User: The target is the PpiC domain of the chaperone SurA from Saccharophagus degradans.

Target sequence: VNQTRARHILVKTSEILNDAKAEAKLKDIRQQILDGADFAELAKTHSEDIGSRMSGGDLGWATPGTFVPAFEKTMAETKEGEISQPFKSRFGWHIMKVEE

Starting antibody Fv, with heavy (HC) and light (LC) chains each numbered sequentially: VH: QVQLVQSGAEVKKPGASVKVSCKAFGYTFTNYLIHWVRQAPGQGLEWVGWINPDDGDTNYAQKFQGRVTMTRDTSISTAYMELSRLRSDDTAVYYCARSAPFKGRLDIWGQGTMVTVSS VL: DIQMTQSPSSVSASVGDRVTIACRASESIGSYLNWYQQRPGKAPQLLIYAASNLQSGVPSRFSGSGSGTDFTLTINSLQPEDFATYYCQQSYDESWTFGGGTKLEIK

Structure prediction before any mutation:
């Protein structure tokens, strides 16, 4: 059984934080992680997914069909240990790290 | 311990409104969406929509757009569904159920609330 | 909306039997298919998610398979408590839909 564990950070869009601004915010956070910042700590600070933010963005283990299509596409395109580019869901914008 | 407890049965006349409540126990209310699903007597399940208790965002099935309003009160961990301009074919058991926001499944259901619309 | 068609609408079976219930989507939904069990007078309960994963606490005699448009729920060695109505549900798009249900009766 193929399983993937991932973390994510959510930035919601609003009247004052549009798609472009949300995406830019996540690109900055992603760059901080690439520069050595801890994904889990940045998730606790920045993620608006209150279900996972205190766990450092932990989404747990996933098999195909577990998460909405946008997440699964990103999981498939992201190598173990890497951080995705920002991507959009119904809830806003995300970045995702595939842990295994 | 995780459960959703709904308000009691309602009898309404056509044209009235009904507001059903759904109180969450045993988990962090704002971490999960609350969906509403109805079932007319002898019929199957029909999805009405969801509310995100965290920010109040909603998503309604097209059939109910304009007649349904979903709200919540996070201080008492309670979601509400109000259906207006009732008609006899709105007679159904109304269930609340939860899902994680990014997972498409309803893992915990309330006991259901019978709403009867009759003249 | 994605239409979900279940077959058969009802089935009669005996304790110990193997029963198979089909669900077809009007367009490909990948593995975004759940199964629910509803006993008479009770709320539905999640049985299978993502086409083939058993929800915690669900007996191993239940299994799900399929992807794309054609899905199957199988119950091996039917037990008395399994006589219920079963619904499939797609979670692929933002407007969720259920199948019409399959009633499993004692005979």
């Amino acid at each position: 059984v193929n399983q993937t564990r991932a973390r994510h950070i959510l930035v919601k869009t609003s009247e004052i934080l549009n798609d472009a601004k949300a995406e830019a915010k996540l690109k900055d956070i992603r760059q901080q992680i690439l520069d050595g910042a801890d994904f889990a700590e940045l998730a606790k600070t920045h993620s608006e997914d209150i279900g996972s933010r205190m766990s450092g963005g932990d989404l747990g283990w996933a098999t195909p069909g577990t998460f909405v299509p946008a997440f699964e596409k990103t999981m498939a395109e992201t190598k173990e240990g890497e951080i995705s580019q920002p991507f959009k869901s119904r809830f806003g914008w995300h970045i995702m790290k595939v842990e295994e | 311990q995780v459960q959703l407890v709904q308000s009691g049965a309602e009898v309404k006349k056509p044209g009235a409104s009904v507001k059903v409540s759904c109180k969450a126990f045993g988990y962090t209310f704002t971490n999960y969406l609350i969906h509403w699903v109805r079932q007319a007597p002898g019929q199957g399940l029909e999805w009405v929509g969801w509310i995100n208790p965290d920010d109040g965002d909603t998503n309604y099935a097209q059939k109910f757009q304009g007649r349904v309003t979903m709200t919540r009160d996070t201080s008492i961990s309670t979601a509400y569904m109000e259906l207006s301009r009732l008609r006899s074919d709105d007679t159904a058991v109304y269930y609340c159920a939860r899902s994680a926001p990014f997972k498409g499944r309803l893992d915990i259901w309330g006991q259901g609330t019978m709403v009867t619309v009759s003249s | 909306d994605i239409q979900m068609t279940q077959s058969p609408s009802s089935v009669s079976a005996s304790v110990g039997d193997r029963v198979t219930i089909a669900c077809r989507a009007s367009e490909s939904i990948g593995s975004y298919l759940n199964w629910y069990q509803q006993r008479p007078g009770k709320a539905p309960q999640l049985l299978i998610y993502a086409a083939s994963n058993l929800q915690s606490g669900v007996p191993s005699r239940f299994s799900g398979s399929g992807s794309g448009t054609d899905f199957t729920l199988t119950i091996n060695s039917l037990q008395p408590e399994d006589f219920a109505t079963y619904y499939c549900q797609q979670s692929y798009d933002e407007s969720w839909t259920f199948g019409g249900g399959t009633k499993l009766e004692i005979k």

Advisor: All structures and outcomes here are computed predictions, untested by experiment.

User: The first step is HC p.Lys103Trp + LC p.Tyr32Arg. HC Lys103 rests on target Thr66 and Phe67. LC Tyr32 contacts target Gly65, Phe67, Val68, Pro69 and Glu72, hydrogen-bonding to Glu72 and the Phe67 backbone. Would the edited binder hold on more firmly?

Advisor: No, far less firmly by prediction, and no reliable bound arrangement emerges. Losing the tyrosine's network is a plausible cause, but the two edits cannot be separated.

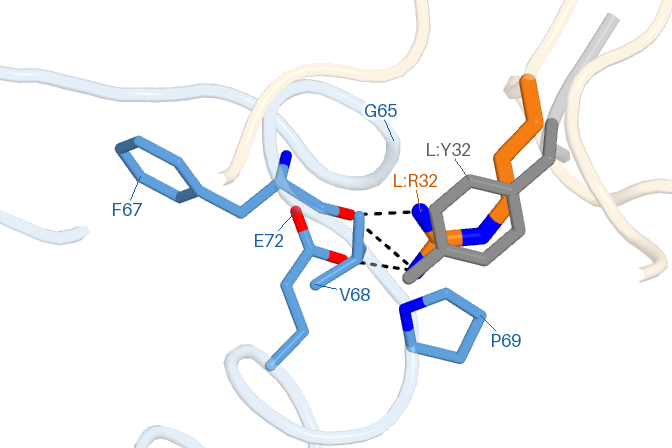
LC p.Tyr32Arg, old side chain gray and new orange, with target Gly65, Phe67, Val68, Pro69 and Glu72 in blue. Only one of the repeated predictions is pictured each time, with dashes for its possible hydrogen bonds; a bond that most other predictions lack is treated as absent in the text.

User: HC Thr58 hydrogen-bonds through its backbone to target Arg90. What is the expected outcome of HC p.Thr58Trp?

Advisor: Likely comparable to the working design, which stays unchanged. The bond persists, presumably because it needs no particular side chain.

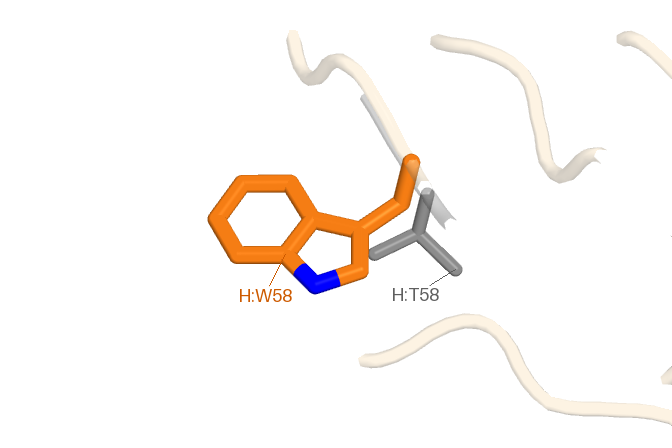
HC p.Thr58Trp, with no target residue near enough to draw.

User: HC Asn31 lies against target Gly51. Does HC p.Asn31Tyr make the binder less sticky?

Advisor: No, it is predicted to become stickier, and the edit enters the working design. The tyrosine reaches target Ile50 as well as Gly51, which may bury more nonpolar surface in this setting.

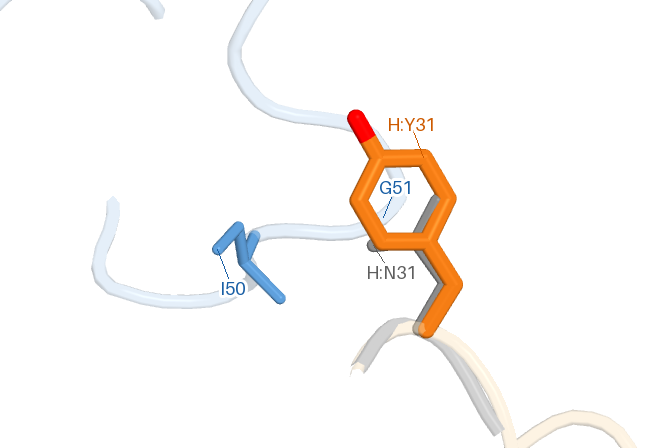
HC p.Asn31Tyr beside target Ile50 and Gly51.

User: LC Asn53 hydrogen-bonds to target Thr63. Evaluate LC p.Asn53Thr.

Advisor: It probably underperforms the working design slightly and is dropped. Threonine only grazes target Thr63, perhaps being too short to make the bond. The salt bridge from LC Glu94 to target Arg90 also disappears.

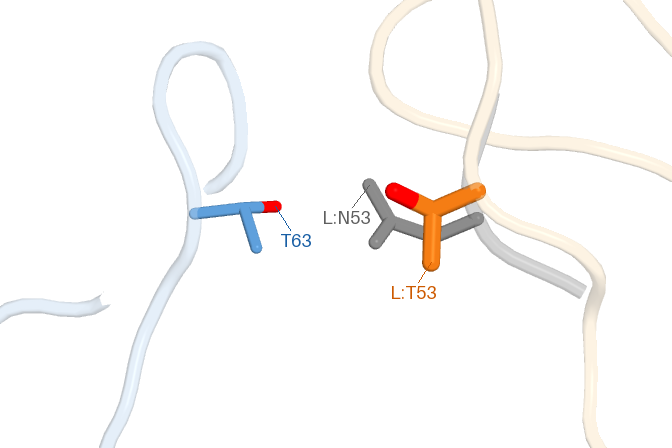
LC p.Asn53Thr beside target Thr63.

User: HC Asp55 forms a salt bridge with target Lys12, while HC Asn59 hardly reaches target Arg90. Would HC p.Asp55Trp + HC p.Asn59His give a firmer hold?

Advisor: No, the modelled hold is far weaker, so neither is kept. Tryptophan lies against target Lys12 and Phe91 without pairing charges, and histidine remains marginal. Despite some new packing elsewhere, HC Asp57 loses its bridge to target Arg90, while HC Trp50 and HC Asp54 leave target Phe91 and Ile50, respectively. The lost charge pairs may explain much of the drop.

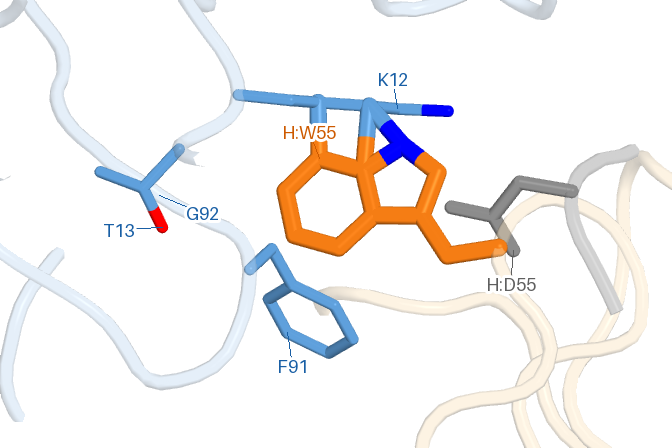
HC p.Asp55Trp with target Lys12, Thr13, Phe91 and Gly92.

User: LC Ala50 sits against target Gly65. Report the expected outcome of LC p.Ala50Leu.

Advisor: Binding is predicted to be severely impaired, so alanine stays. No trustworthy complex emerges, suggesting that leucine lacks room against this target loop.

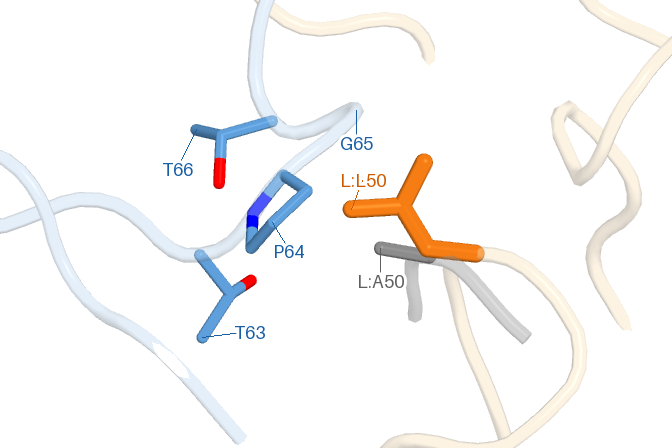
LC p.Ala50Leu with target Thr63, Pro64, Gly65 and Thr66.

User: HC Gly104 just brushes target Thr66. With HC p.Gly104Val, does the binder become less sticky?

Advisor: No, it is predicted to be far stickier, and this becomes the working design. Valine makes a backbone-to-backbone hydrogen bond with target Thr66 and covers Val68. Its branched side chain may steady the loop for that pairing. LC Ser31 gains target Pro64, though LC Tyr32 leaves target Val68 and LC Glu94 loses its salt bridge.

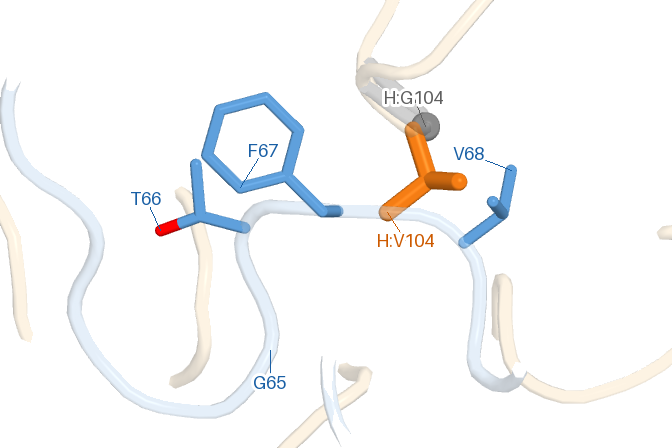
HC p.Gly104Val with target Gly65, Thr66, Phe67 and Val68.

User: HC Pro101 and HC Arg105 only skim target Phe91 and Thr66, respectively. Evaluate HC p.Pro101Val + HC p.Arg105His.

Advisor: The pair probably outperforms the working design, and both edits carry forward. Valine settles against target Phe91, a plausible hydrophobic gain, while histidine stays peripheral. HC Leu33 gives up that same ring, and light-chain contacts with target Pro64 and Pro69 lapse. This step alone cannot assign the credit.

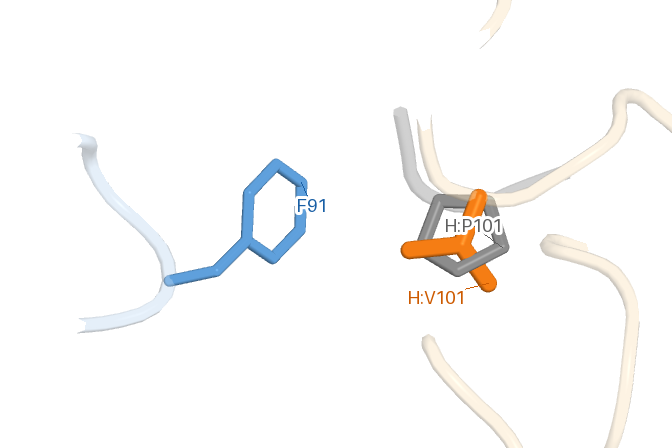
HC p.Pro101Val beside target Phe91.

User: LC Ser91 scarcely meets target Pro69. Would the binder grip more firmly with LC p.Ser91Thr?

Advisor: No, the predicted grip is about the same, and serine stays. Threonine seems equally remote, and a new contact between HC Phe102 and target Leu59 brings no evident benefit.

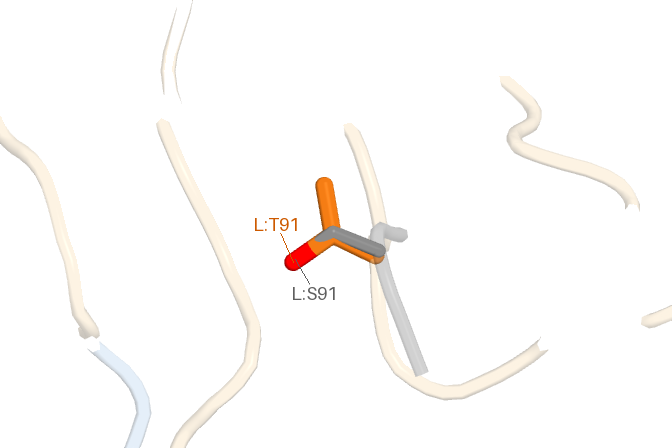
LC p.Ser91Thr, with no target residue within drawing range.

User: HC Phe102 nestles among target His8, Asp49, Phe71, Phe91 and His94, and HC Val104 against target Phe67 and Val68. Their backbones bond to target Val68 and Thr66, respectively. What is expected from HC p.Phe102Arg + HC p.Val104Ser?

Advisor: Binding is expected to be greatly impaired, and both are discarded. The backbone bonds survive. Arginine forms a salt bridge with target Asp49 and touches Leu59, Phe67 and Phe71, but abandons His8, Phe91 and His94, while serine loses valine's packing. The new charge pair and small gains elsewhere apparently cannot replace the nonpolar fit, though either edit could dominate.

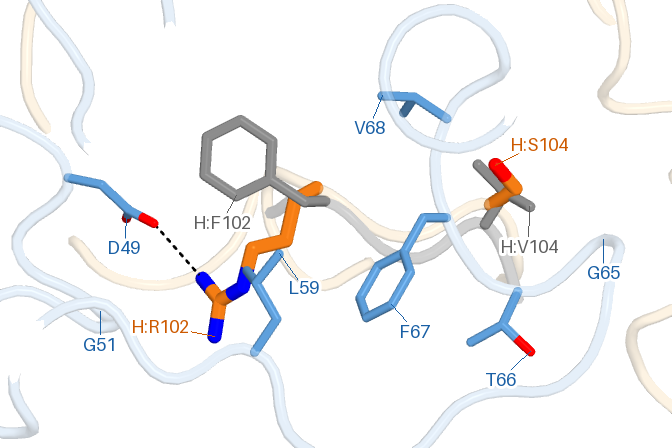
HC p.Phe102Arg + HC p.Val104Ser with target Asp49, Leu59, Thr66, Phe67 and Val68.

User: HC Tyr31 covers target Ile50 and Gly51. Does the reversion HC p.Tyr31Asn reduce stickiness?

Advisor: No, predicted stickiness is about equal, and the working design keeps tyrosine. Asparagine only grazes both residues, HC Val104 leaves target Phe67, and HC Asn59 gains a hydrogen bond to target Arg90. That bond may compensate, so tyrosine's earlier advantage seems to depend on its surroundings.

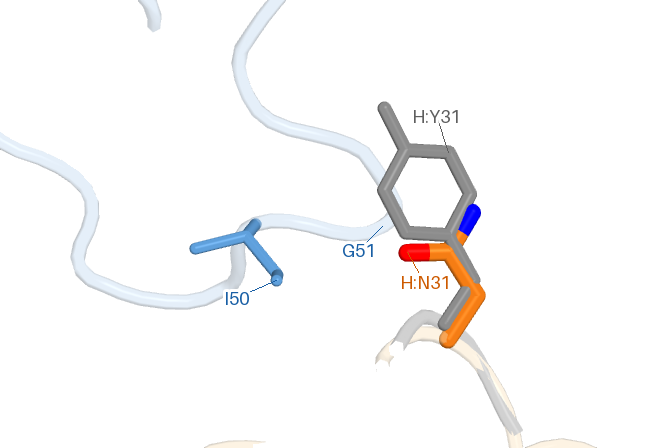
HC p.Tyr31Asn beside target Ile50 and Gly51.

User: HC Asp55 pairs with the charge of target Lys12. Evaluate HC p.Asp55Asn.

Advisor: It probably underperforms the working design and is not adopted. Asparagine hardly contacts target Lys12, and HC Asp57 again loses its bridge to target Arg90. Because asparagine is similar in size but neutral, charge appears to matter here, consistent with the tryptophan variant.

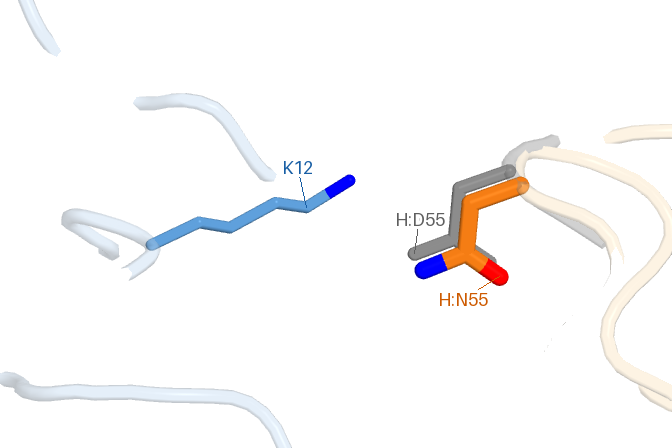
HC p.Asp55Asn beside target Lys12.

User: HC Phe102 occupies the pocket of target His8, Asp49, Phe71, Phe91 and His94. Would HC p.Phe102Tyr hold the target more firmly?

Advisor: No, about as firmly by prediction, so phenylalanine remains. Tyrosine preserves those contacts and the backbone bond to target Val68, suggesting that the ring does the work and the hydroxyl is merely tolerated.

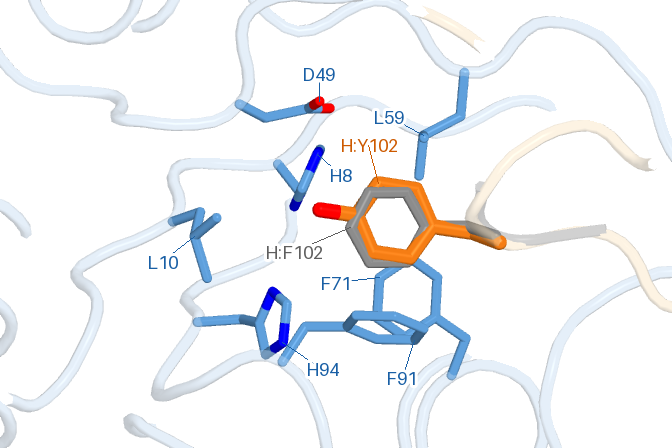
HC p.Phe102Tyr among target His8, Asp49, Phe71, Phe91 and His94.

User: HC Val101 leans on target Phe91. Report the expected outcome of HC p.Val101Pro.

Advisor: Likely impaired relative to the working design, so valine stays. With HC His105 unchanged, this isolates a benefit from valine. Proline still touches target Phe91, so the contacts do not explain the loss; its rigid backbone may suit the loop less well.

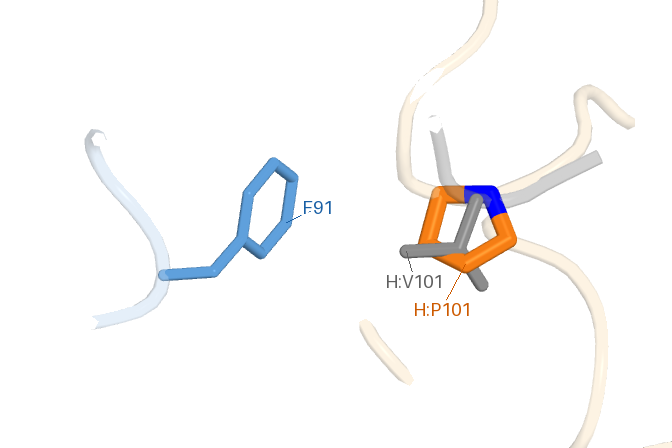
HC p.Val101Pro beside target Phe91.

User: HC Val104 contacts target Phe67 and Val68 and pairs backbones with Thr66. Is the binder less sticky with HC p.Val104Leu?

Advisor: Yes, it is predicted to be less sticky, and valine is retained. Leucine keeps these interactions and others appear nearby, so contacts alone give no explanation. Valine's compact shape, branched next to the backbone, may fit better.

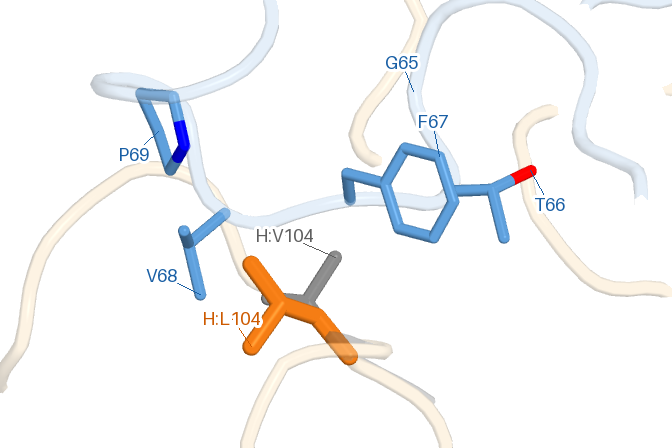
HC p.Val104Leu with target Gly65, Thr66, Phe67, Val68 and Pro69.

User: Which design is best overall?

Advisor: The one carrying HC p.Asn31Tyr + HC p.Pro101Val + HC p.Gly104Val + HC p.Arg105His. It is predicted to bind far better than the start, with a confidently modelled interface.

Final sequence: VH: QVQLVQSGAEVKKPGASVKVSCKAFGYTFTYYLIHWVRQAPGQGLEWVGWINPDDGDTNYAQKFQGRVTMTRDTSISTAYMELSRLRSDDTAVYYCARSAVFKVHLDIWGQGTMVTVSS VL: DIQMTQSPSSVSASVGDRVTIACRASESIGSYLNWYQQRPGKAPQLLIYAASNLQSGVPSRFSGSGSGTDFTLTINSLQPEDFATYYCQQSYDESWTFGGGTKLEIK

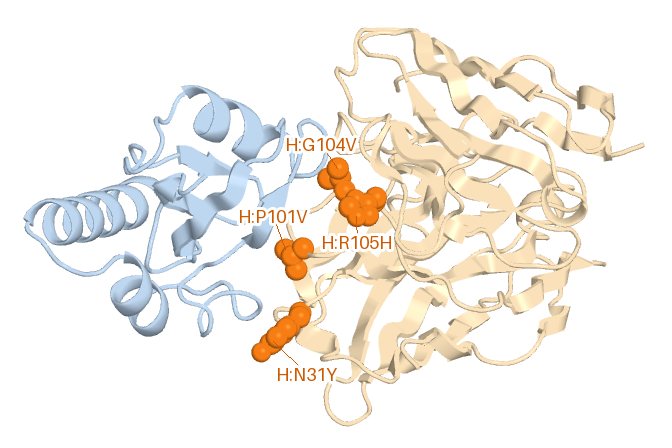
The final complex, target pale blue and binder pale orange, with side chains that differ from the start as orange spheres.

User: What does this target want from a binder?

Advisor: The predictions favor a hydrophobic third heavy-chain loop whose backbone pairs with target Thr66 and Val68. That means phenylalanine or tyrosine at HC 102 in the pocket, valine at HC 101 against target Phe91, and valine at HC 104 against target Phe67 and Val68.

Around this core, they favor acidic residues facing target Lys12 and Arg90, with the clearest evidence for HC Asp55. They also favor small LC Ala50 against target Gly65, probably LC Tyr32 with its hydrogen bonds, and, mildly, LC Asn53 beside target Thr63. HC Tyr31 helps only in some settings, and HC His105 has no demonstrated benefit of its own.

They argue against bulk at LC 50, removing the charge at HC 55, proline at HC 101, and glycine or leucine at HC 104. Replacing HC Phe102 or LC Tyr32 with arginine also looks risky, though each appears only alongside another edit.